# Nanobody substitutions against a CENP-V/GFA domain protein

Target, a CENP-V/GFA domain-containing protein from Pseudomonadota: MSDIYQGSCLCTAVRYELQTAPKAVSHCHCSQCRKGHGALFATYGSVPRGALRILEGADYLTEYPSSESVLRAFCARCGSSLFWSRSQGEFADWISVALATLDTPFTPQKHKHIHLDSAVHGYPHT

Starting nanobody: QVQLVESGGGLVQAGGTLKLSCAASGSDIDDYLMAWYRQAPGKQRELVASIDFFDGTRYADSVKGRFTISKDNAENTLYLRMNSLKPEDTAVYYCKASEDLHEEVEGYWGQGTQVTVSS

Predicted starting complex, target first:
């Protein structure tokens, strides 16, 4: 059994590793997540910042401050959205990973949909 | 939904010890980032200590070395052991449970328990 999870951006220039399984898994339907990913919602899981290692391509990581305290990291080469974090507050020592970019299989024990009031109508999202 | 009830506050002399409890019901505290906050009159509420999903602990500089956060999953209870109390520690202490980094909705809060430290 492995507690190591690897992931990458679309062009594979950025490769990363999680040294523990993500927790606090959510499917976020807010407008920033939808626009940031070009998707109906974004699915994140979170680890302590120290559990995330960038194996390759750190120079391609670009951060966008989407609000006062939120930073969104993406690959500058291919545009893949990879990480989400807060710069302050009780979760400042944590980082969220776009789970769709994991290459290692991961099935969360618990997960939930959030910001459904901002969800796009007419699409299934159970 | 989790409900939180704090207890264990009171009046204590400087240098003394108190142990605060936060009894949780409705959900397991192990599913949350648990924290203690405090608010002195006229001040903003401030983080005192937290214990995360992996039992990692974090403390405000003003309490480091004096306070210890812990939890007991069997009792579904969060604790704050406060040693070497100072008058500056006087505040209402609140228990908080947070379940998600991405929601900007406030977490779940207890009612608070008063701690008063006299010289």
């Amino acid at each position: 059994m492995s507690d190591i999870y690897q992931g990458s951006c679309l062009c594979t220039a950025v490769r990363y590793e999680l040294q523990t399984a993500p927790k606090a898994v959510s499917h976020c339907h807010c407008s920033q997540c939808r626009k940031g990913h070009g998707a109906l919602f974004a699915t994140y899981g979170s680890v302590p910042r120290g559990a995330l290692r960038i194996l390759e391509g750190a120079d391609y990581l670009t951060e966008y401050p989407s609000s006062e305290s939120v930073l969104r990291a993406f690959c500058a080469r291919c545009g893949s959205s990879l990480f989400w974090s807060r710069s302050q507050g009780e979760f400042a020592d944590w980082i969220s990973v776009a789970l769709a970019t994991l290459d290692t299989p991961f099935t969360p024990q618990k997960h939930k949909h959030i910001h459904l009031d901002s969800a796009v109508h007419g699409y299934p999202h159970t | 939904q989790v409900q939180l009830v704090e207890s264990g506050g009171g009046l204590v002399q400087a240098g003394g010890t108190l142990k605060l409890s936060c009894a949780a019901s409705g959900s397991d505290i192990d599913d949350y980032l648990m924290a203690w906050y405090r608010q002195a009159p006229g001040k903003q509420r401030e983080l005192v200590a937290s214990i995360d999903f992996f039992d990692g602990t974090r403390y405000a500089d003003s309490v480091k070395g004096r306070f210890t956060i812990s939890k007991d999953n069997a009792e579904n209870t969060l604790y704050l052991r406060m040693n070497s109390l100072k008058p500056e520690d006087t505040a209402v202490y609140y228990c908080k449970a947070s379940e998600d980094l991405h929601e900007e909705v406030e977490g779940y809060w207890g009612q608070g328990t008063q701690v008063t430290v006299s010289s």

The target site comprises strands bearing Tyr44, Trp84, Arg86, Trp94 and Lys112, and loops bearing Lys23, Glu90, Phe91 and Asp93. Numbering is sequential along each chain, and substitutions are always in the binder. All structures and binding effects here are computed, not measured. The starting nanobody is the first lead.

## CDR2 and CDR3 at the aromatic face

Trial 1. Binder Phe54 rests on target Thr20, Lys23, Pro48 and Trp94, and binder Leu101 on target Ser46, Phe91 and Trp94. Is Phe54Asn/Leu101Phe predicted to bind less well than the current lead?

Result: No, about as well, so the lead stays. Asn54 only grazes target Pro48 and Trp94, while Phe101 adds target Ala24 but lacks leucine's backbone hydrogen bond to target Arg86. Gains and losses may cancel.

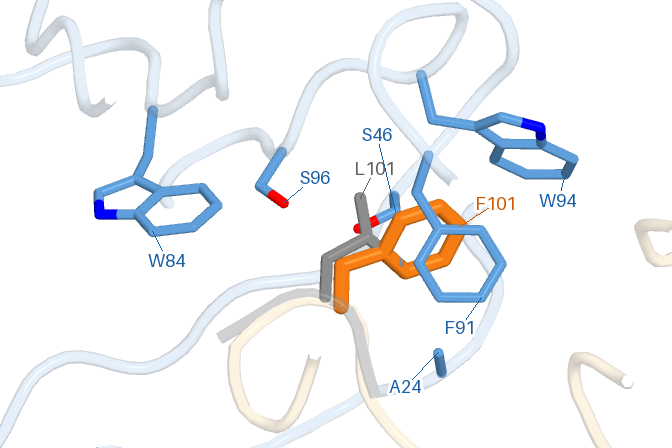
Leu101Phe near target Ala24, Phe91 and Trp94, with the old side chain gray, the new one orange and target residues blue. The close-ups each come from a single predicted structure, whose polar contacts are dashed; some don't hold up in repeat predictions, and the text doesn't count them.

Trial 2. Binder Arg58 forms a salt bridge with target Asp93, and binder Asp100 hydrogen-bonds to target Ser26 and touches Lys112. Would ordering Arg58Tyr/Asp100Glu give me a better predicted binder?

Result: No, a worse one, and the lead stays. The variant cannot be placed reliably on the target. Tyrosine cannot form the salt bridge, but the longer glutamate could also be responsible.

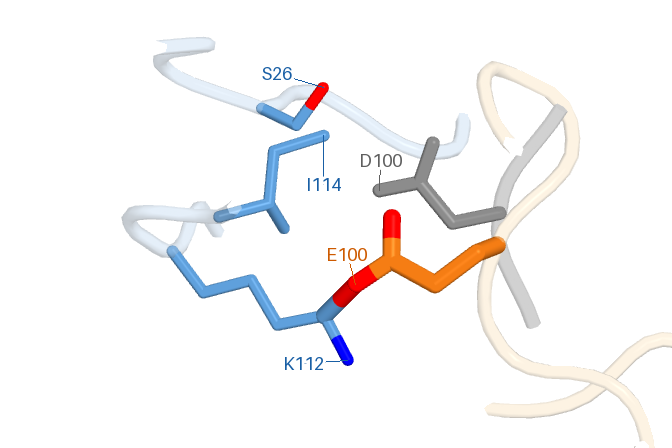
Asp100Glu beside target Ser26, Lys112 and Ile114.

Trial 3. Binder Leu101 lies against target Ser46, Phe91 and Trp94. Is it true that Leu101Pro would leave predicted binding unaffected?

Result: No, predicted binding rises sharply, and this becomes the current lead. Pro101 sits against target Trp84 and Phe91, retaining the backbone bond to Arg86, and binder His102 gains a backbone hydrogen bond to target His115. Proline's ring probably holds CDR3 in a shape suited to this aromatic surface.

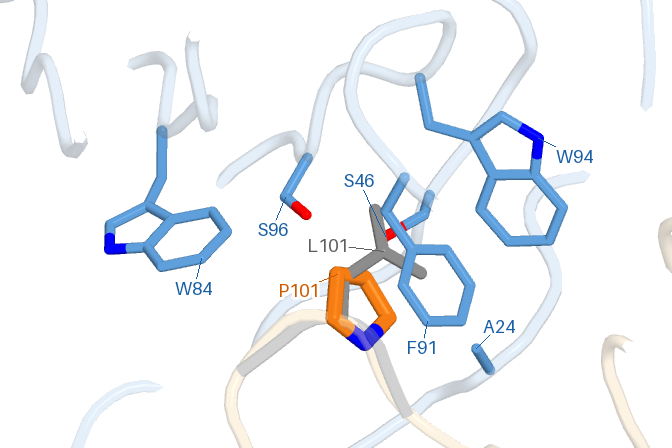
Leu101Pro among target Trp84, Phe91 and Trp94.

Trial 4. Binder Phe53 touches target Lys23, Ala24 and Trp94, and binder Asp100 bonds to target Ser26. Does Phe53Val/Asp100Thr give better predicted affinity than the current lead?

Result: Yes, better affinity, and both substitutions join the lead. Val53 keeps target Lys23 and Trp94, Thr100 makes only glancing contacts, and binder Phe54 reaches target Ser46. Less bulk may let CDR2 settle, though neither substitution can be credited alone.

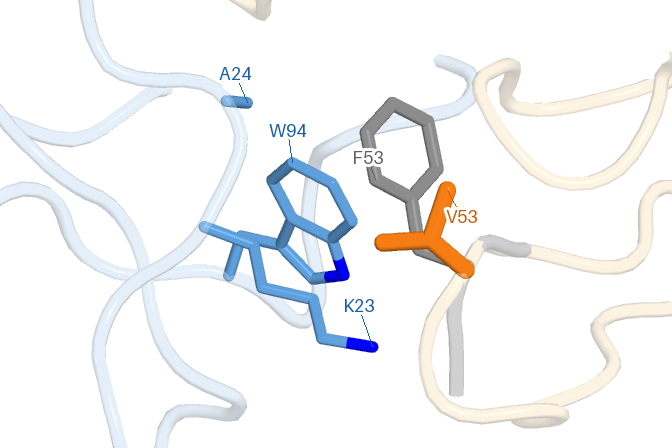
Phe53Val beside target Lys23, Ala24 and Trp94.

Trial 5. Binder Phe54 now spans target Thr20, Lys23, Ser46, Val47, Pro48 and Trp94. Is Phe54Ile expected to bind less well than the current lead?

Result: Yes, less well, so phenylalanine stays. Ile54 retains only target Pro48. A broad ring seems to cover this patch better than a branched chain. Asparagine was tolerated earlier, but in another background and alongside Phe101.

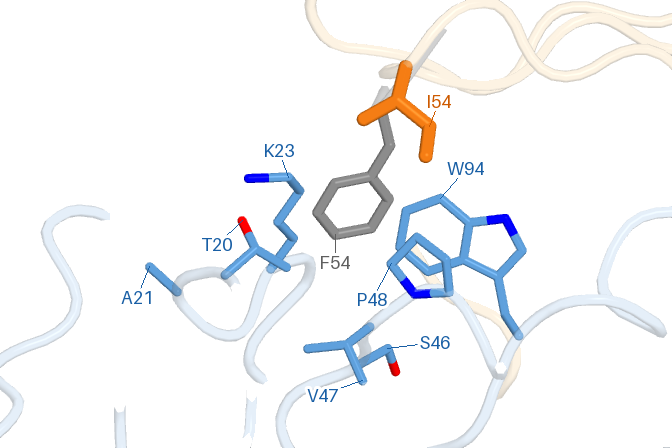
Phe54Ile near target Lys23, Pro48 and Trp94.

## The charged rim and neighboring CDR2 contacts

Trial 6. Binder Glu103 forms a salt bridge with target Lys112 and leans on Ile114. Would ordering Glu103Ser give me a better predicted binder?

Result: No, an equivalent one, and the lead is unchanged. Ser103 merely brushes target His115. The bridge may be dispensable because binder Glu99 also pairs with target Lys112.

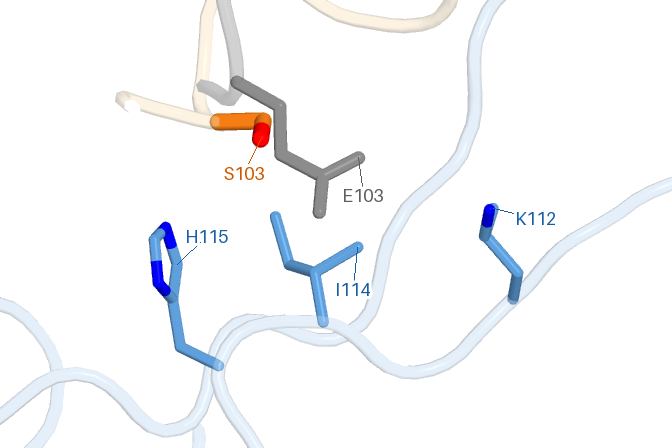
Glu103Ser beside target Lys112, Ile114 and His115.

Trial 7. Binder Ala35 lightly touches target Glu90, as binder Glu104 does target Arg86. Is it true that Ala35Gln/Glu104Lys would leave predicted binding unaffected?

Result: No, it drops steeply, and the lead stays. Gln35 presses on target Glu90, binder Lys96 stops packing there, and Lys104 grazes target His115. Crowding at Glu90 or a positive charge near target Arg86 could be responsible.

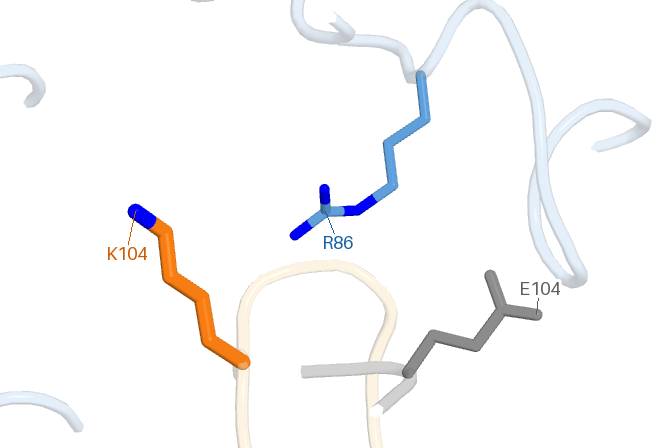
Glu104Lys and target Arg86, with the old binder laid onto the new pose.

Trial 8. Binder Val53 contacts target Lys23 and Trp94. Does Val53Leu give better predicted affinity than the current lead?

Result: No, about equal affinity, so valine remains. Leu53 keeps both contacts and adds a backbone hydrogen bond to target Lys23. Either aliphatic side chain appears adequate.

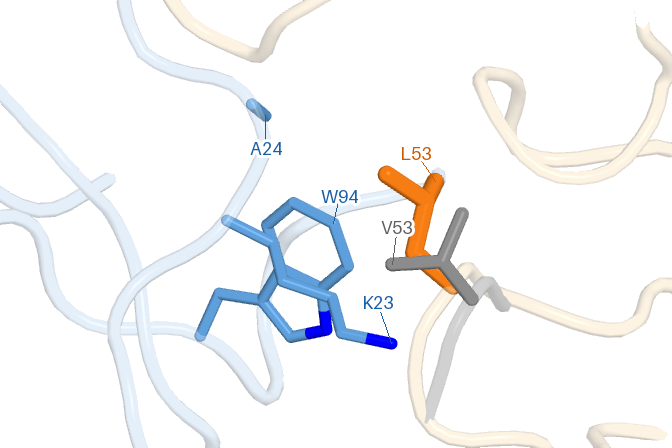
Val53Leu next to target Lys23, Ala24 and Trp94.

Trial 9. Binder Ser50 only just reaches target Glu90. Would Ser50Gly be predicted to bind less well than the current lead?

Result: Yes, much less well, and it is set aside. Gly50 has no stable contact, binder Arg58 loses its bridge to target Asp93, and binder Lys96 its packing on target Glu90. Serine's slight contact hardly explains this; glycine may loosen the strand supporting CDR2.

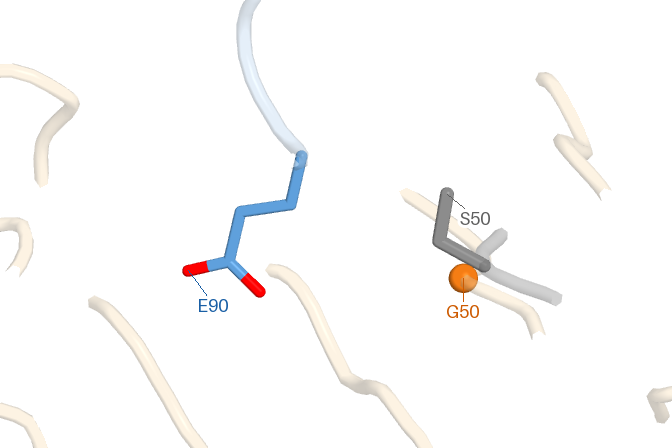
Ser50Gly near target Glu90.

## Around the target's tryptophans

Trial 10. Binder Pro101 nestles against target Trp84, Phe91 and Trp94, while binder Glu104 grazes target Arg86. Would ordering Pro101Leu/Glu104Asp give me a better predicted binder?

Result: No, a far worse one, and the lead stays. The nanobody shifts, Leu101 meets target Tyr44, Trp84 and Ile114, and Asp104 makes no lasting contact. Losing proline's constraint is a plausible cause, but this pair cannot establish it.

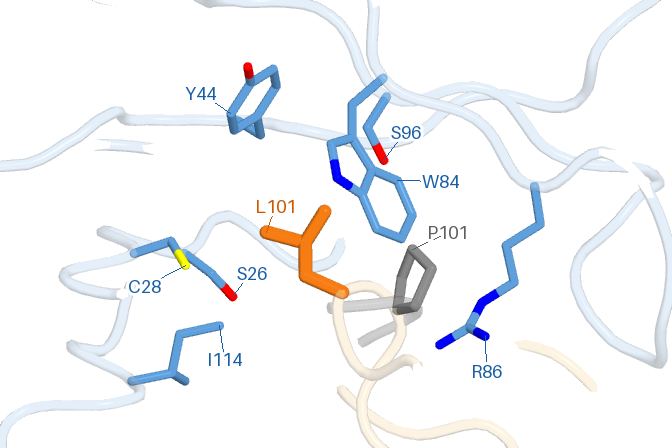
Pro101Leu among target Tyr44, Trp84 and Ile114.

Trial 11. Binder Asp52 both hydrogen-bonds to target Trp94 and lies against it. Is it true that Asp52Leu would leave predicted binding unaffected?

Result: No, it falls heavily, so aspartate stays. No dependable bound arrangement emerges. Leucine is similar in size but its side chain cannot accept a hydrogen bond, suggesting that polarity matters here.

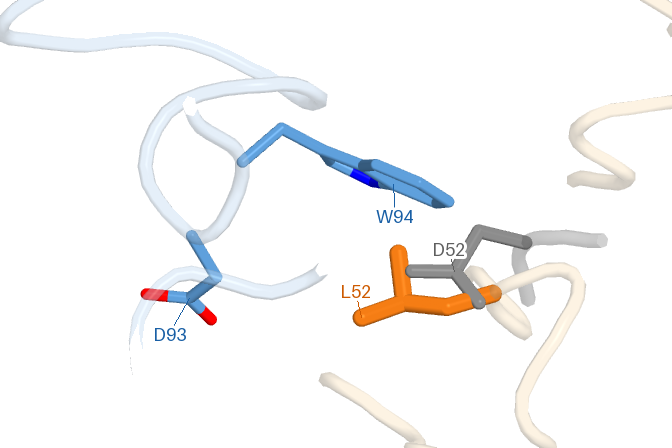
Asp52Leu beside target Asp93 and Trp94.

Trial 12. Binder Pro101 touches target Trp84, Phe91 and Trp94, and its backbone bonds to Arg86. Does Pro101Leu alone give better predicted affinity than the current lead?

Result: No, far poorer affinity, and proline stays. The binder shifts again, moving Leu101 to target Tyr44, Trp84 and Ile114 without the Arg86 bond. Removing proline is therefore enough for a large loss, even without Glu104Asp.

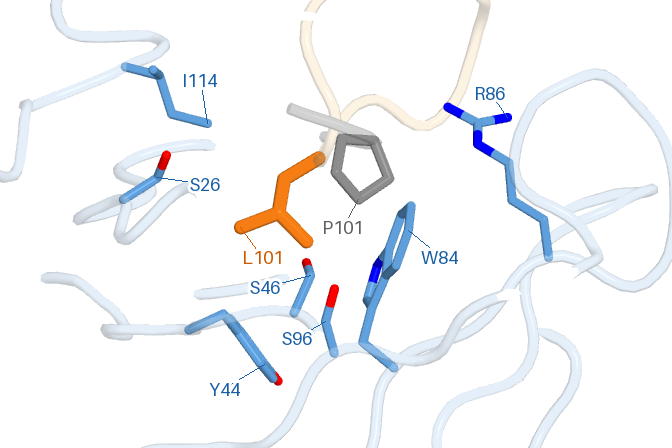
Pro101Leu near target Tyr44, Trp84, Arg86 and Ile114.

## The Glu90 loop and the strands beside it

Trial 13. Binder Leu33 lies on target Glu90 and Phe91, and binder Arg58 pairs with target Asp93. Is Leu33Ile/Arg58Phe expected to bind less well than the current lead?

Result: Yes, far less well, and the lead stays. Ile33 trades target Glu90 for Trp94, Phe58 finds no steady partner, and binder Ser98 loses its hydrogen bond to target Glu90. The grip on this acidic loop apparently weakens, through either substitution or both.

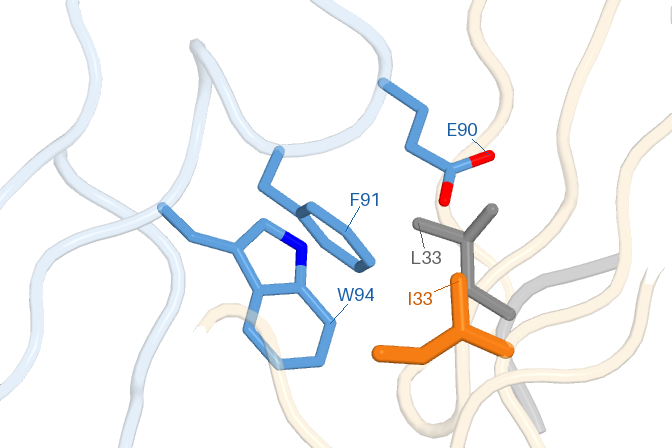
Leu33Ile beside target Glu90, Phe91 and Trp94.

Trial 14. Binder Pro101 sits against target Trp84, Phe91 and Trp94. Would ordering Pro101Trp give me a better predicted binder?

Result: No, a much worse one, and it is not kept. Trp101 reaches target Ser26, Cys28, Cys33, Tyr44, Trp84 and Ile114, but the binder moves, losing hydrogen bonds from its Tyr37 to target Glu90 and its Asp52 to target Trp94. The extra local contact seems to cost the wider fit.

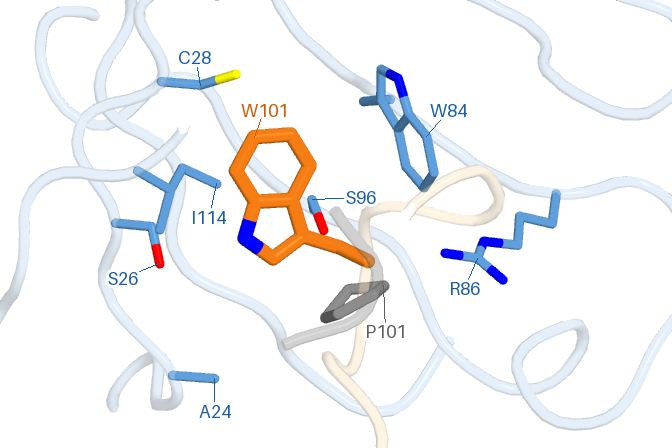
Pro101Trp near target Ser26, Cys28, Trp84 and Ile114.

Trial 15. Binder Thr100 skims target Ala24, Ser26, Phe91 and Lys112, while binder Glu103 bridges to that lysine. Is it true that Thr100Ile/Glu103Lys would leave predicted binding unaffected?

Result: No, it drops greatly, and the lead stays. Ile100 contacts target Ser26 and Lys112, Lys103 contacts target Ile114 and His115, and binder His102 loses its hydrogen bond to target Ser96. Since serine is tolerated at 103, repulsion from target Lys112 or isoleucine's bulk is a likelier cause than the missing bridge.

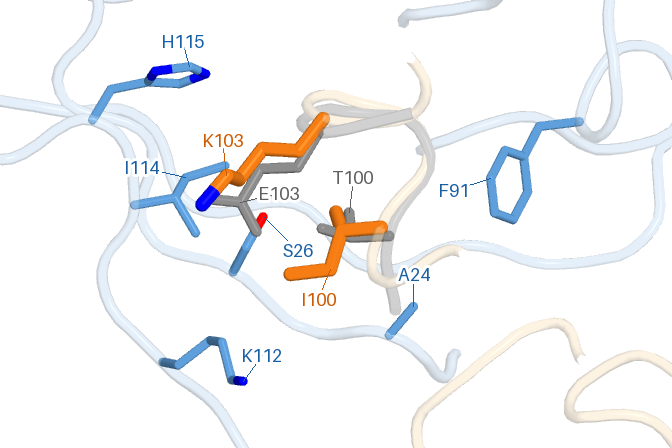
Thr100Ile/Glu103Lys near target Ser26, Lys112, Ile114 and His115.

Trial 16. Binder Pro101 contacts target Trp84, Phe91 and Trp94. Does Pro101Asn give better predicted affinity than the current lead?

Result: No, much poorer affinity, so proline stays. The binder changes position, and Asn101 scarcely reaches target Ser26 and Trp84. Small polar, aliphatic and large aromatic replacements all lose in this background, which points to proline's backbone constraint.

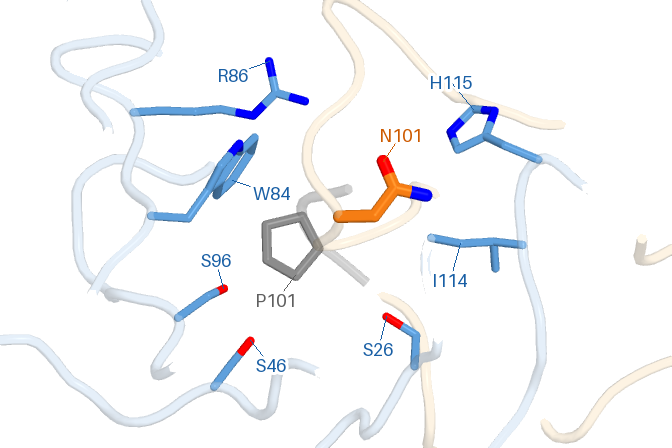
Pro101Asn near target Ser26, Trp84 and Arg86.

Trial 17. Binder Phe54 covers the patch around target Pro48 and Trp94, while binder Glu106 has no consistent target contact. Is Phe54Gly/Glu106Pro predicted to bind less well than the current lead?

Result: Yes, far less well, and the lead stays. The variant has no trustworthy placement. Glycine removes the ring's packing, and proline might distort CDR3; their effects cannot be separated.

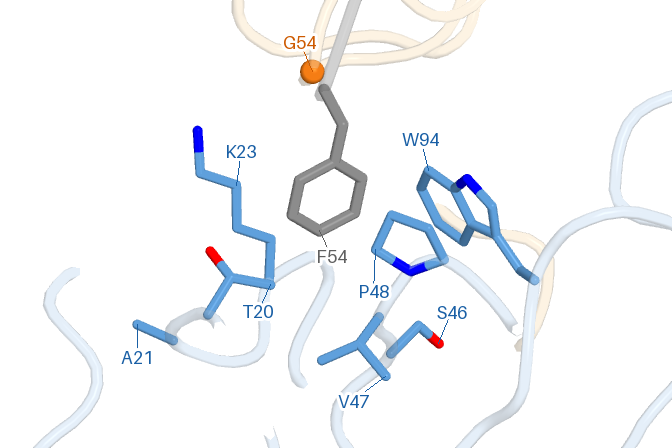
Phe54Gly near target Lys23, Pro48 and Trp94, with the variant laid onto the earlier design's pose.

## The whole interface

The best design, from trial 4, carries Phe53Val/Asp100Thr/Leu101Pro. It is predicted to bind far better than the start, with moderate confidence in the modelled interface.

Its sequence: QVQLVESGGGLVQAGGTLKLSCAASGSDIDDYLMAWYRQAPGKQRELVASIDVFDGTRYADSVKGRFTISKDNAENTLYLRMNSLKPEDTAVYYCKASETPHEEVEGYWGQGTQVTVSS

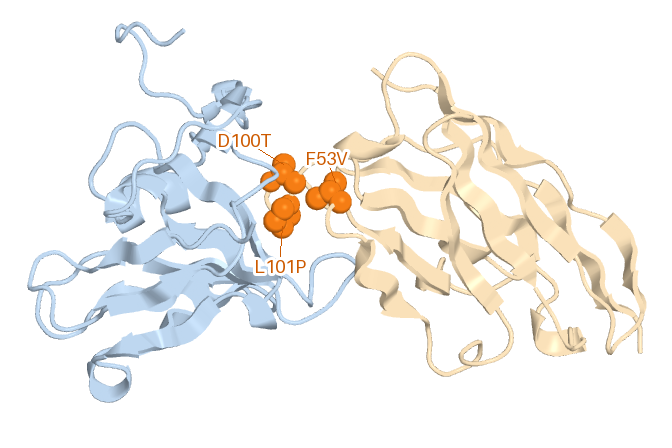
The final complex, with the target pale blue, the binder pale orange and side chains that differ from the start as orange spheres.

On the target's aromatic face, the predictions favor proline at binder position 101, against target Trp84, Phe91 and Trp94, with binder His102 bonding to target Ser96 and His115. In CDR2 they favor Ser50, a hydrogen-bonding aspartate at 52, valine or leucine at 53, and a broad phenylalanine at 54.

At the target's acidic loop, the favored design keeps binder Leu33, Tyr37, Lys96 and Ser98 around target Glu90, and binder Arg58 opposite target Asp93. Binder Asp31 and Glu99 pair with target Lys110 and Lys112, while position 103 accepts glutamate or serine.

The predictions argue against replacing binder Pro101, putting glycine at 50 or leucine at 52, and swapping the ring at 54 for isoleucine. Less certainly, because these substitutions come only in pairs, they discourage an aromatic residue at 58, extra bulk at 35 or 100, and lysine at 103 or 104.